Changing a minibinder against a GNAT family protein

The starting design is a helical minibinder of 77 residues, modelled against a GNAT family protein from Betaproteobacteria, or possibly one domain of it. Every structure and outcome described here comes from computation, and none has been measured in an experiment.

Target sequence: MNIRRLLVSDAPAVQALRLAGLLEAPTAFGSSHEEEKDWPTSVVATLLQHGVDLAFFGAFRAQSLIGAVAFDRERVTHRSHKGLIWGMYVLPDYRSMGVARALLAHLLAFAADVPGVRQLNATVNSGNAIALRLFESFGFRAFGVEPDAMFIAGQFHSETHLCLHLSSTSTR

Starting design: MDAIDLLAELVMKKGYEFAMELAKMLVKLRKIKDKGEAEKYRKKIREFLQEEAEKAGLRPISDEDAEEIIDKLDAED

In silico complex, binder last:
Amino acid sequence: MNIRRLLVSDAPAVQALRLAGLLEAPTAFGSSHEEEKDWPTSVVATLLQHGVDLAFFGAFRAQSLIGAVAFDRERVTHRSHKGLIWGMYVLPDYRSMGVARALLAHLLAFAADVPGVRQLNATVNSGNAIALRLFESFGFRAFGVEPDAMFIAGQFHSETHLCLHLSSTSTR
Amino acid sequence: MDAIDLLAELVMKKGYEFAMELAKMLVKLRKIKDKGEAEKYRKKIREFLQEEAEKAGLRPISDEDAEEIIDKLDAED
Repeated sequence: MNIRRLLVSDAPAVQALRLAGLLEAPTAFGSSHEEEKDWPTSVVATLLQHGVDLAFFGAFRAQSLIGAVAFDRERVTHRSHKGLIWGMYVLPDYRSMGVARALLAHLLAFAADVPGVRQLNATVNSGNAIALRLFESFGFRAFGVEPDAMFIAGQFHSETHLCLHLSSTSTR
Repeated sequence: MDAIDLLAELVMKKGYEFAMELAKMLVKLRKIKDKGEAEKYRKKIREFLQEEAEKAGLRPISDEDAEEIIDKLDAED
């Protein structure tokens, strides 16, 4: 298994993985399969350009993309110290093999070097104990539960909000 | 800097929410059958790109560059 930053050339694989996740695990995503299924792949490619404020990381088995996660810095001035983690998804056949852990570890190492980002925020479906334990094992702390955060297939789902404050490497 | 480089810089400066909104506009554009209405909507997309670039502190995107961005993104399908 190899973890790396996803590049423009990965856009079709990234889009395919995300669309699969939107169908299989809709509670893990803020948008729906219907909303994204017709997106031009070229727009997905623009999300994979080089830079520090938006980065996607992928897990590969051989040359096959099997999982991904995104780091996305908040752009509003008063929130620009915050990085958001979203889009964590691992194909069902590759779960419980440390893939999500490896993806998150890679993202955290990346985020530690993004200038001005001092904390990471994530939301997890409150019913997903595995994901909650994963984030907590990296030092994330739950700070709230948002009731009825999502309405999917006739059911409301709560979301747990988590935060990790990054170790300040003194700006020298 | 060509039109796609401008778009990439804009996406990096504005983040995922900008890319999502642009994608929604492009999907809508593809569903408009009337050429007159499609041209009006293309103008709306151009203005969106130009406005977001200004908000991001980037140099202005010309009408020509905005049209080229739309053409390249719409042609990828």

The binder sits on the target mainly through its first two helices. Helix 1 lies against target Thr46, Leu47 and the stretch from Gln49 to Leu54, and its backbone hydrogen bonds to target Arg75. Helix 2 covers target Asp38, Trp39 and Pro40, with binder Tyr16 reaching across to target Arg18, Glu36 and Trp86. From helix 4, binder Leu73 meets target Ser42 and Val43.

All changes are made in the binder. Each design is built on and compared with the current lead, the best design so far, which at first is the starting design.

1. Problem: What follows from Tyr16His + Glu76Tyr, in helices 2 and 4? Solution: The pair is expected to hurt. Tyr16 hydrogen bonds to target Arg18 and Glu36 and rests against Trp39, Leu47 and Trp86. Of these partners the smaller histidine keeps only Trp86, and it hydrogen bonds to target Asp72 instead. Binder position 76 has no lasting contact with either side chain. The rearrangement at position 16 is the visible difference, but the two changes cannot be judged separately.

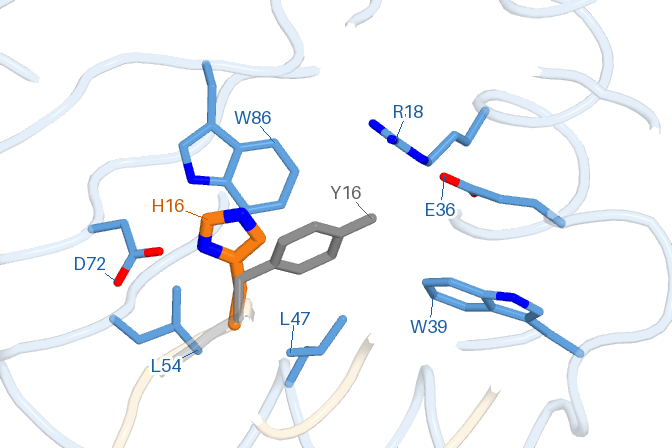
Tyr16His near target Arg18, Glu36, Asp72 and Trp86, with the old side chain in gray, the new one in orange and target residues in blue. These views use one predicted model apiece and draw its polar contacts as dashes; the discussion ignores those that don't recur across predictions.

2. Problem: How does Val27Trp + Leu73Met, again in helices 2 and 4, fare? Solution: Predicted binding is greatly reduced. Trp27 stays against target Asp38 and adds a hydrogen bond to it. Met73 still touches target Ser42 and Val43, but the backbone hydrogen bond to Ser42 disappears, and binder Leu26 leaves target Pro40. Either side chain may be shifting the fit, and even a new salt bridge from binder Lys24 to target Glu35 does not compensate.

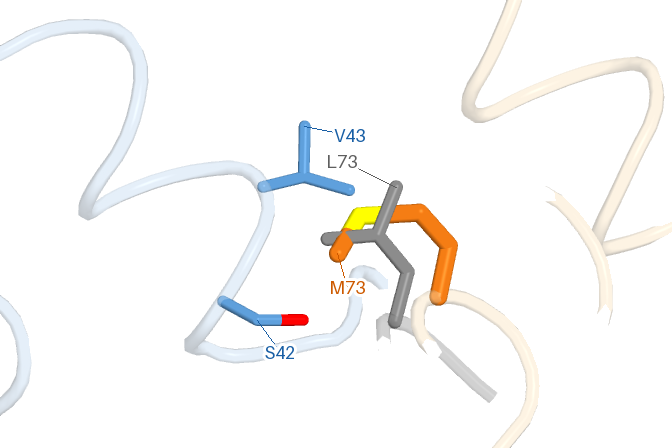
Leu73Met beside target Ser42 and Val43.

3. Problem: What does Ala8Tyr do in helix 1? Solution: It is predicted to strengthen binding. Alanine touches only target Gln49, whereas tyrosine lies against both Thr46 and Gln49 and gains a backbone hydrogen bond with Gln49. Binder Met12 now reaches Gln49 too, and binder Val27 meets target Trp39. The ring probably covers surface that a methyl group leaves open. This design becomes the current lead, and Tyr8 is carried forward.

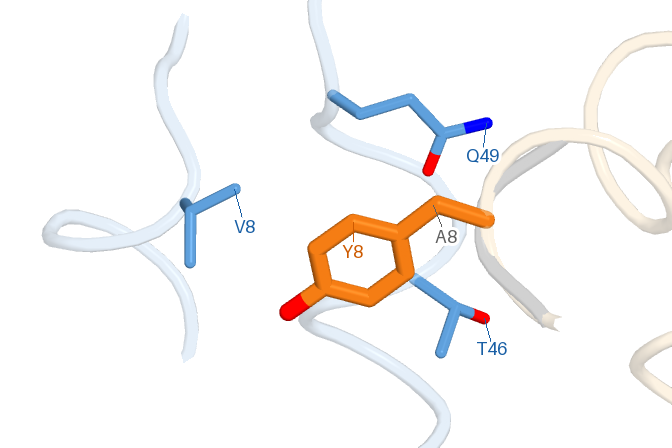
Ala8Tyr with target Val8, Thr46 and Gln49.

4. Problem: What is the effect of Ala19Ile in helix 2? Solution: The change is predicted to weaken binding. Isoleucine keeps alanine's contact with target Leu47 and adds Trp39, but its neighbours pay for it. Binder Val11 loses target Leu47, binder Ala23 loses target Val43, and binder Leu26 loses target Pro40. The branched side chain seems to prop apart surfaces that alanine lets close.

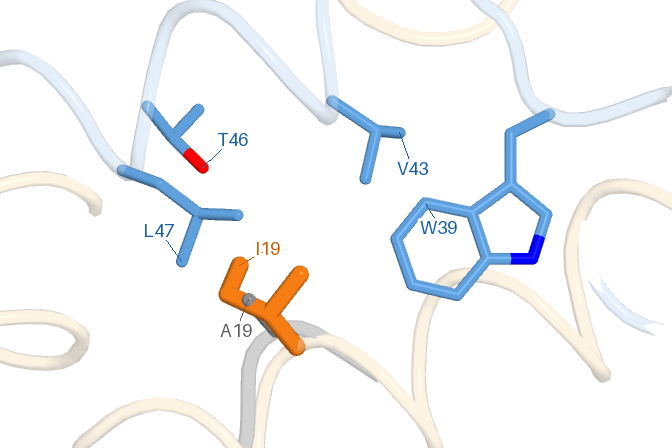
Ala19Ile among target Trp39, Val43, Thr46 and Leu47.

5. Problem: What happens with Tyr16Asn in helix 2? Solution: Predicted binding is essentially unchanged. Asparagine retains only target Trp86, giving up the hydrogen bonds to Arg18 and Glu36 and the packing against Trp39 and Leu47. Binder Val11 also slips off target Leu47, while binder Glu76 picks up target Thr41. The contacts do not explain so mild a result, which cautions against blaming design 1 simply on the loss of tyrosine. The current lead keeps Tyr16.

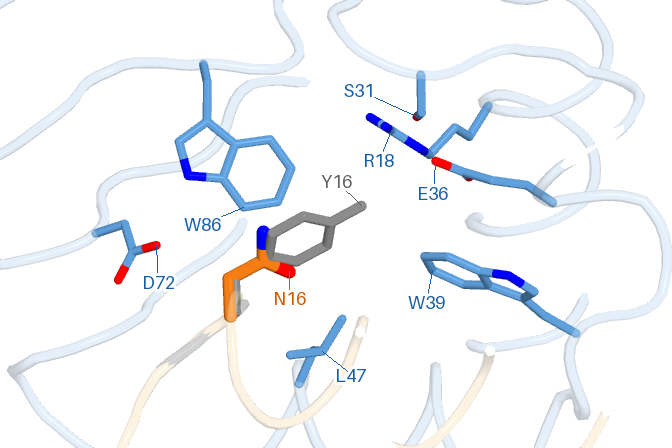
Tyr16Asn with target Arg18, Glu36, Trp39, Leu47 and Trp86.

6. Problem: How does the complex respond to Ala23Phe in helix 2? Solution: This change is predicted to destabilize the complex severely. Phenylalanine touches target Trp39 and Val43, just as alanine does, yet helix 1 loosens. Binder Leu7 leaves target Thr46, binder Val11 leaves target Leu47, and the backbone hydrogen bond between binder Tyr8 and target Gln49 breaks. A likely reading is that the space suits a methyl group, and anything much larger displaces the binder.

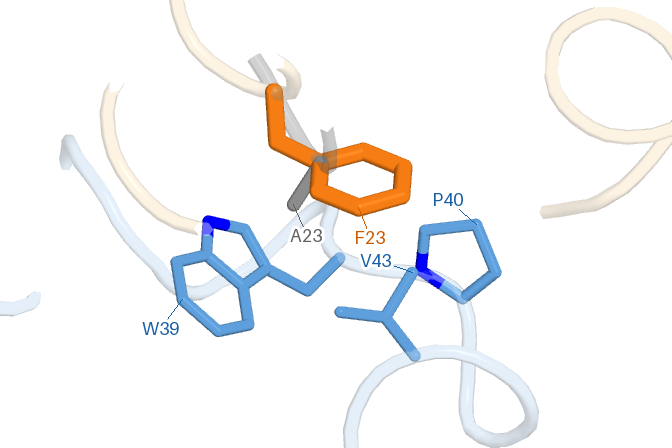
Ala23Phe facing target Trp39, Pro40 and Val43.

7. Problem: What comes of Val11Met in helix 1? Solution: It is expected to hurt a great deal. Valine sits against target Thr46 and Leu47, but methionine holds only Thr46. Binder Tyr8 loses its backbone hydrogen bond with target Gln49, and binder Met12 loses target Gln49 and Gly51, although binder Asp77 gains a hydrogen bond to the backbone of target Thr41. Both side chains are hydrophobic, so valine's compact shape is probably what matters.

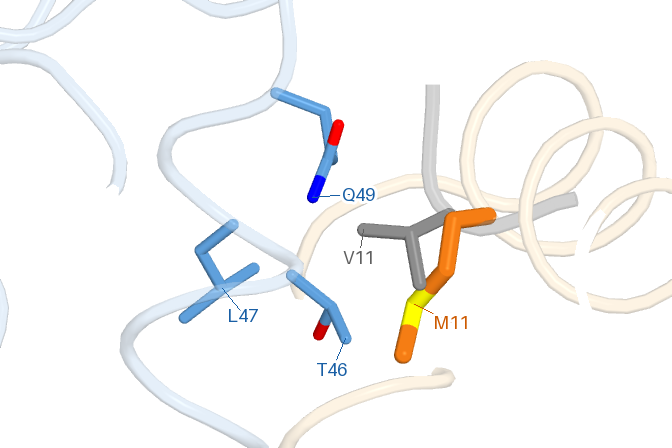
Val11Met next to target Thr46, Leu47 and Gln49.

8. Problem: Where does Val27Pro, in helix 2, leave the design? Solution: Proline is predicted to be tolerated, with no real gain or loss. It keeps valine's contact with target Asp38 and exchanges Trp39 for Pro40. Binder Lys31 forms a salt bridge with target Asp38, while binder Met12 loses target Gly51, Asp53 and Leu54. Proline often disturbs a helix, but here the gains and losses may balance. Val27 stays in the current lead.

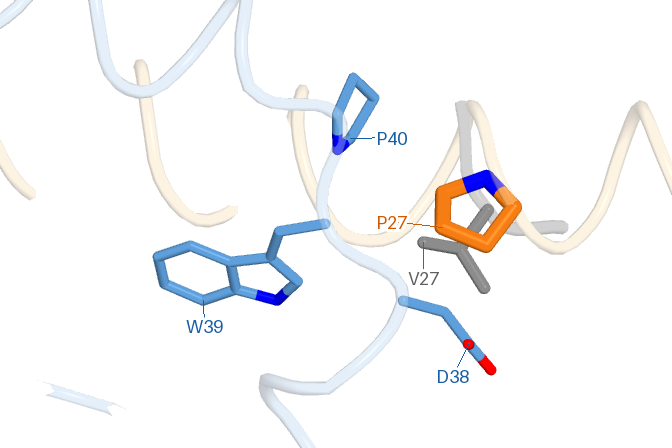
Val27Pro alongside target Asp38, Trp39 and Pro40.

9. Problem: What does Met12Phe mean for helix 1? Solution: Predicted binding is reduced. Methionine spreads across target Gln49, Gly51, Asp53 and Leu54, whereas phenylalanine reaches only Gly51. The backbone hydrogen bond from this position to target Arg75 survives, but the one from binder Lys13 does not, and binder Val11 loses target Leu47. A flexible chain can presumably follow this uneven surface better than a rigid ring.

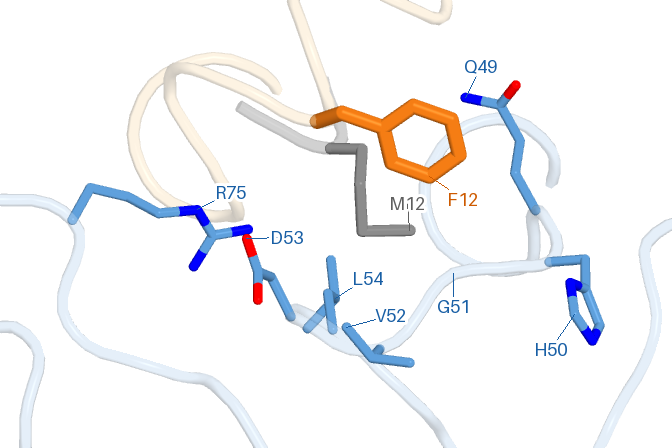
Met12Phe with target Gln49, Gly51, Asp53, Leu54 and Arg75.

10. Problem: How does Ala23Asn in helix 2 turn out? Solution: It is predicted to be highly damaging. Alanine nestles against target Trp39 and Val43, but with asparagine the binder cannot be placed reliably, so there are no new contacts to interpret. An amide is larger than a methyl group and costly to bury without hydrogen bond partners. Taken with design 6, this suggests that the site needs a side chain both small and nonpolar.

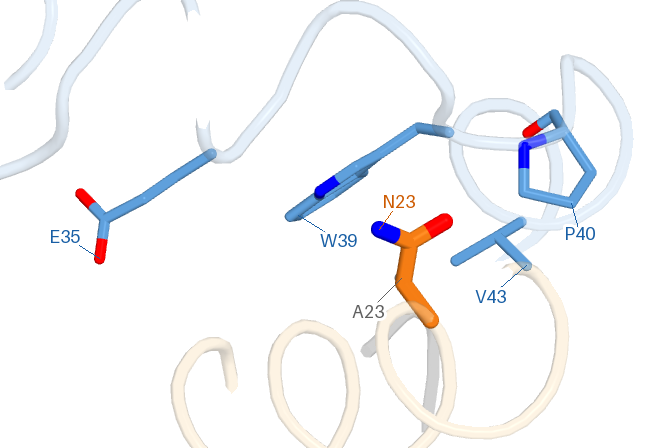
Ala23Asn near target Glu35, Trp39, Pro40 and Val43.

11. Problem: What results from Met20Lys + Asp74Leu, in helices 2 and 4? Solution: Together they are predicted to be advantageous. Lysine preserves methionine's packing against target Trp39 and adds a hydrogen bond to target Ser31. Its hydrocarbon stem can lie on an aromatic ring while its amino group seeks a polar partner. Binder position 74 has no persistent target contact before or after, though it could act through the binder's fold or charge, so neither change can take sole credit. Both are carried forward in the new current lead.

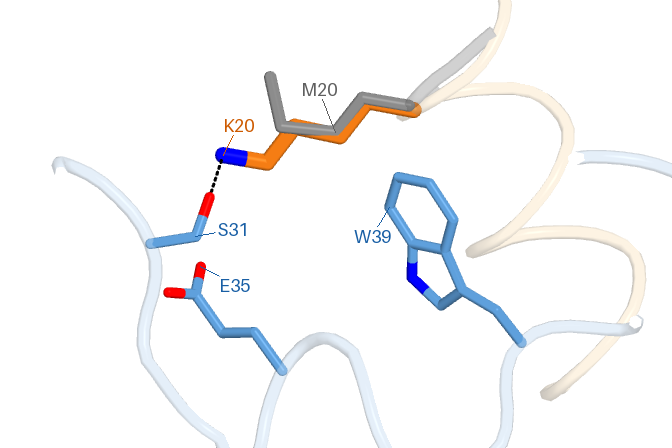
Met20Lys with target Ser31, Glu35 and Trp39.

12. Problem: How does Leu7Glu + Lys13Glu play out in helix 1? Solution: The pair is predicted to weaken binding sharply. Glu7 still touches target Thr46, but Glu13 only grazes target Arg75, without the backbone hydrogen bond that Lys13 makes. Binder Tyr8 loses its backbone hydrogen bond with target Gln49, and binder Met12 loses target Gln49 and Asp53. The added negative charge may unsettle this helix, though the share of each change is unknown.

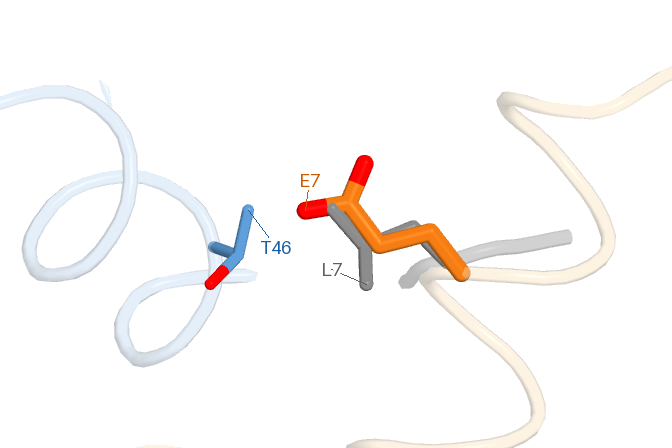
Leu7Glu beside target Thr46.

13. Problem: What about Gly15Glu, in the loop between helices 1 and 2? Solution: Predicted binding is much reduced. Glycine scarcely brushes target Arg75. Glutamate packs against it, but also brings a negative charge close to target Glu74. Binder Lys13 loses its backbone hydrogen bond to Arg75, and binder Met12 leaves target Asp53 and Leu54. Charge repulsion is a plausible cause, as is the loss of glycine's backbone freedom in the turn.

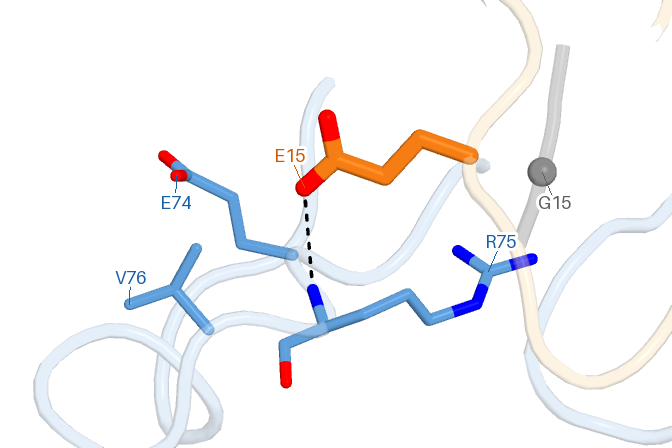
Gly15Glu near target Glu74, Arg75 and Val76.

14. Problem: What is the outcome of Leu7Tyr + Lys13Arg in helix 1? Solution: These changes are predicted to destabilize the complex. Tyr7 remains on target Thr46, and Arg13 keeps the backbone hydrogen bond to target Arg75. Nearby, however, binder Val11 loses target Leu47 and binder Met12 loses target Asp53, while binder Lys31 gains a salt bridge with target Asp38. Helix 1 appears to sit less snugly, and either change could be responsible.

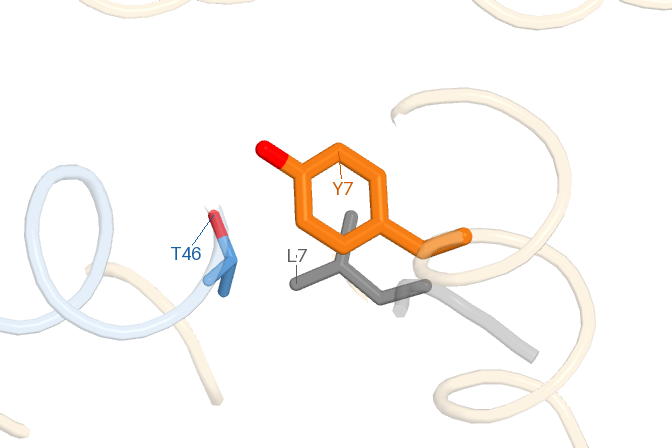
Leu7Tyr next to target Thr46.

15. Problem: What does Leu7Phe do on its own in helix 1? Solution: It is expected to hurt. Phenylalanine touches target Thr46 as leucine does, but binder Tyr8 loses its backbone hydrogen bond with target Gln49, binder Val11 loses target Leu47, and binder Met12 loses target Gly51. With designs 12 and 14, this suggests that leucine seats the helix better than a ring or an acid, although only this design isolates position 7.

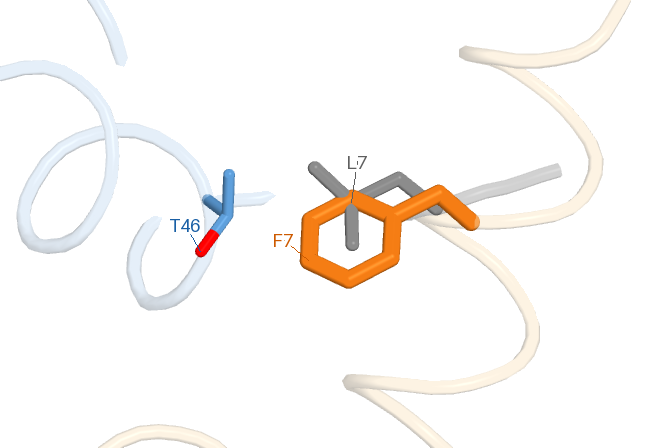
Leu7Phe against target Thr46.

16. Problem: How does Glu76Thr in helix 4 compare? Solution: Predicted binding stays about the same. Glutamate makes only a glancing contact with target Thr41, and threonine makes no lasting one. This position near the end of the chain probably contributes little to the interface, and the current lead keeps Glu76.

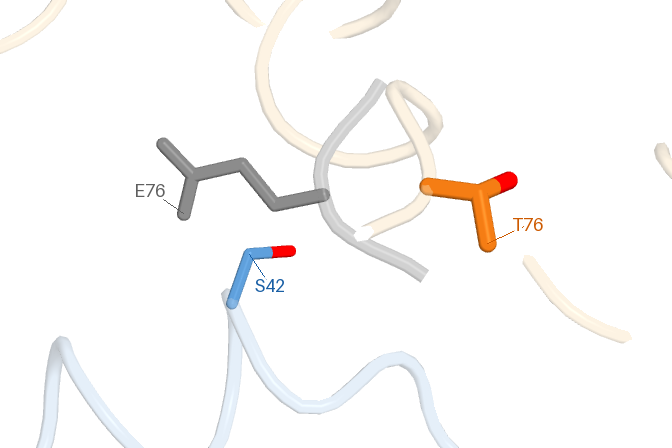
Glu76Thr near target Ser42.

The best design overall is design 11, which carries Ala8Tyr + Met20Lys + Asp74Leu. Its predicted binding is greatly improved over the starting design, and its interface is modelled with confidence.

Final design: MDAIDLLYELVMKKGYEFAKELAKMLVKLRKIKDKGEAEKYRKKIREFLQEEAEKAGLRPISDEDAEEIIDKLLAED

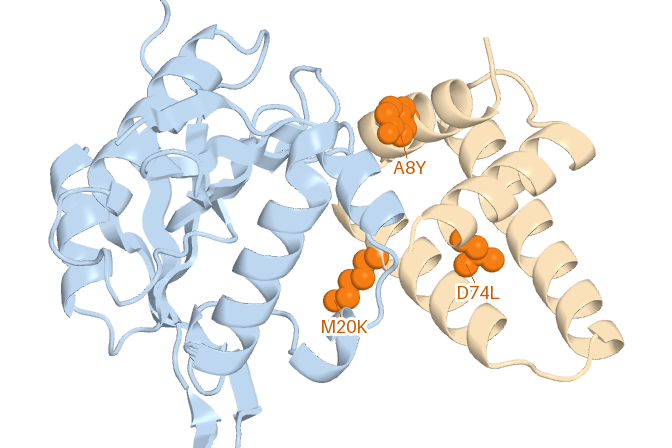
The whole final complex, with the target in pale blue, the binder in pale orange and the side chains that differ from the start as orange spheres.

For this target, the predictions favor a close fit of binder helix 1 along target Thr46 to Leu54. That means leucine at binder position 7, tyrosine at 8, a compact valine at 11 and a flexible methionine at 12. They also favor keeping binder Lys13 and Gly15, with the backbone hydrogen bonds from positions 12 and 13 to target Arg75 intact.

In helix 2, the predictions favor alanine at binder positions 19 and 23, facing target Leu47, Trp39 and Val43. Lysine at 20 suits target Trp39 and Ser31, though it is tested only together with leucine at 74. Binder positions 16 and 27 allow some variation, accepting asparagine and proline respectively, as does 76 in helix 4. Leu73 is worth retaining against target Ser42 and Val43, on the evidence of a paired change only.

The predictions disfavor larger side chains at binder positions 11, 19 and 23, a polar amide at 23, aromatic rings at 7 and 12, and an acid at 15 near target Glu74. Here a new contact is worth little if the neighbouring residues lose theirs.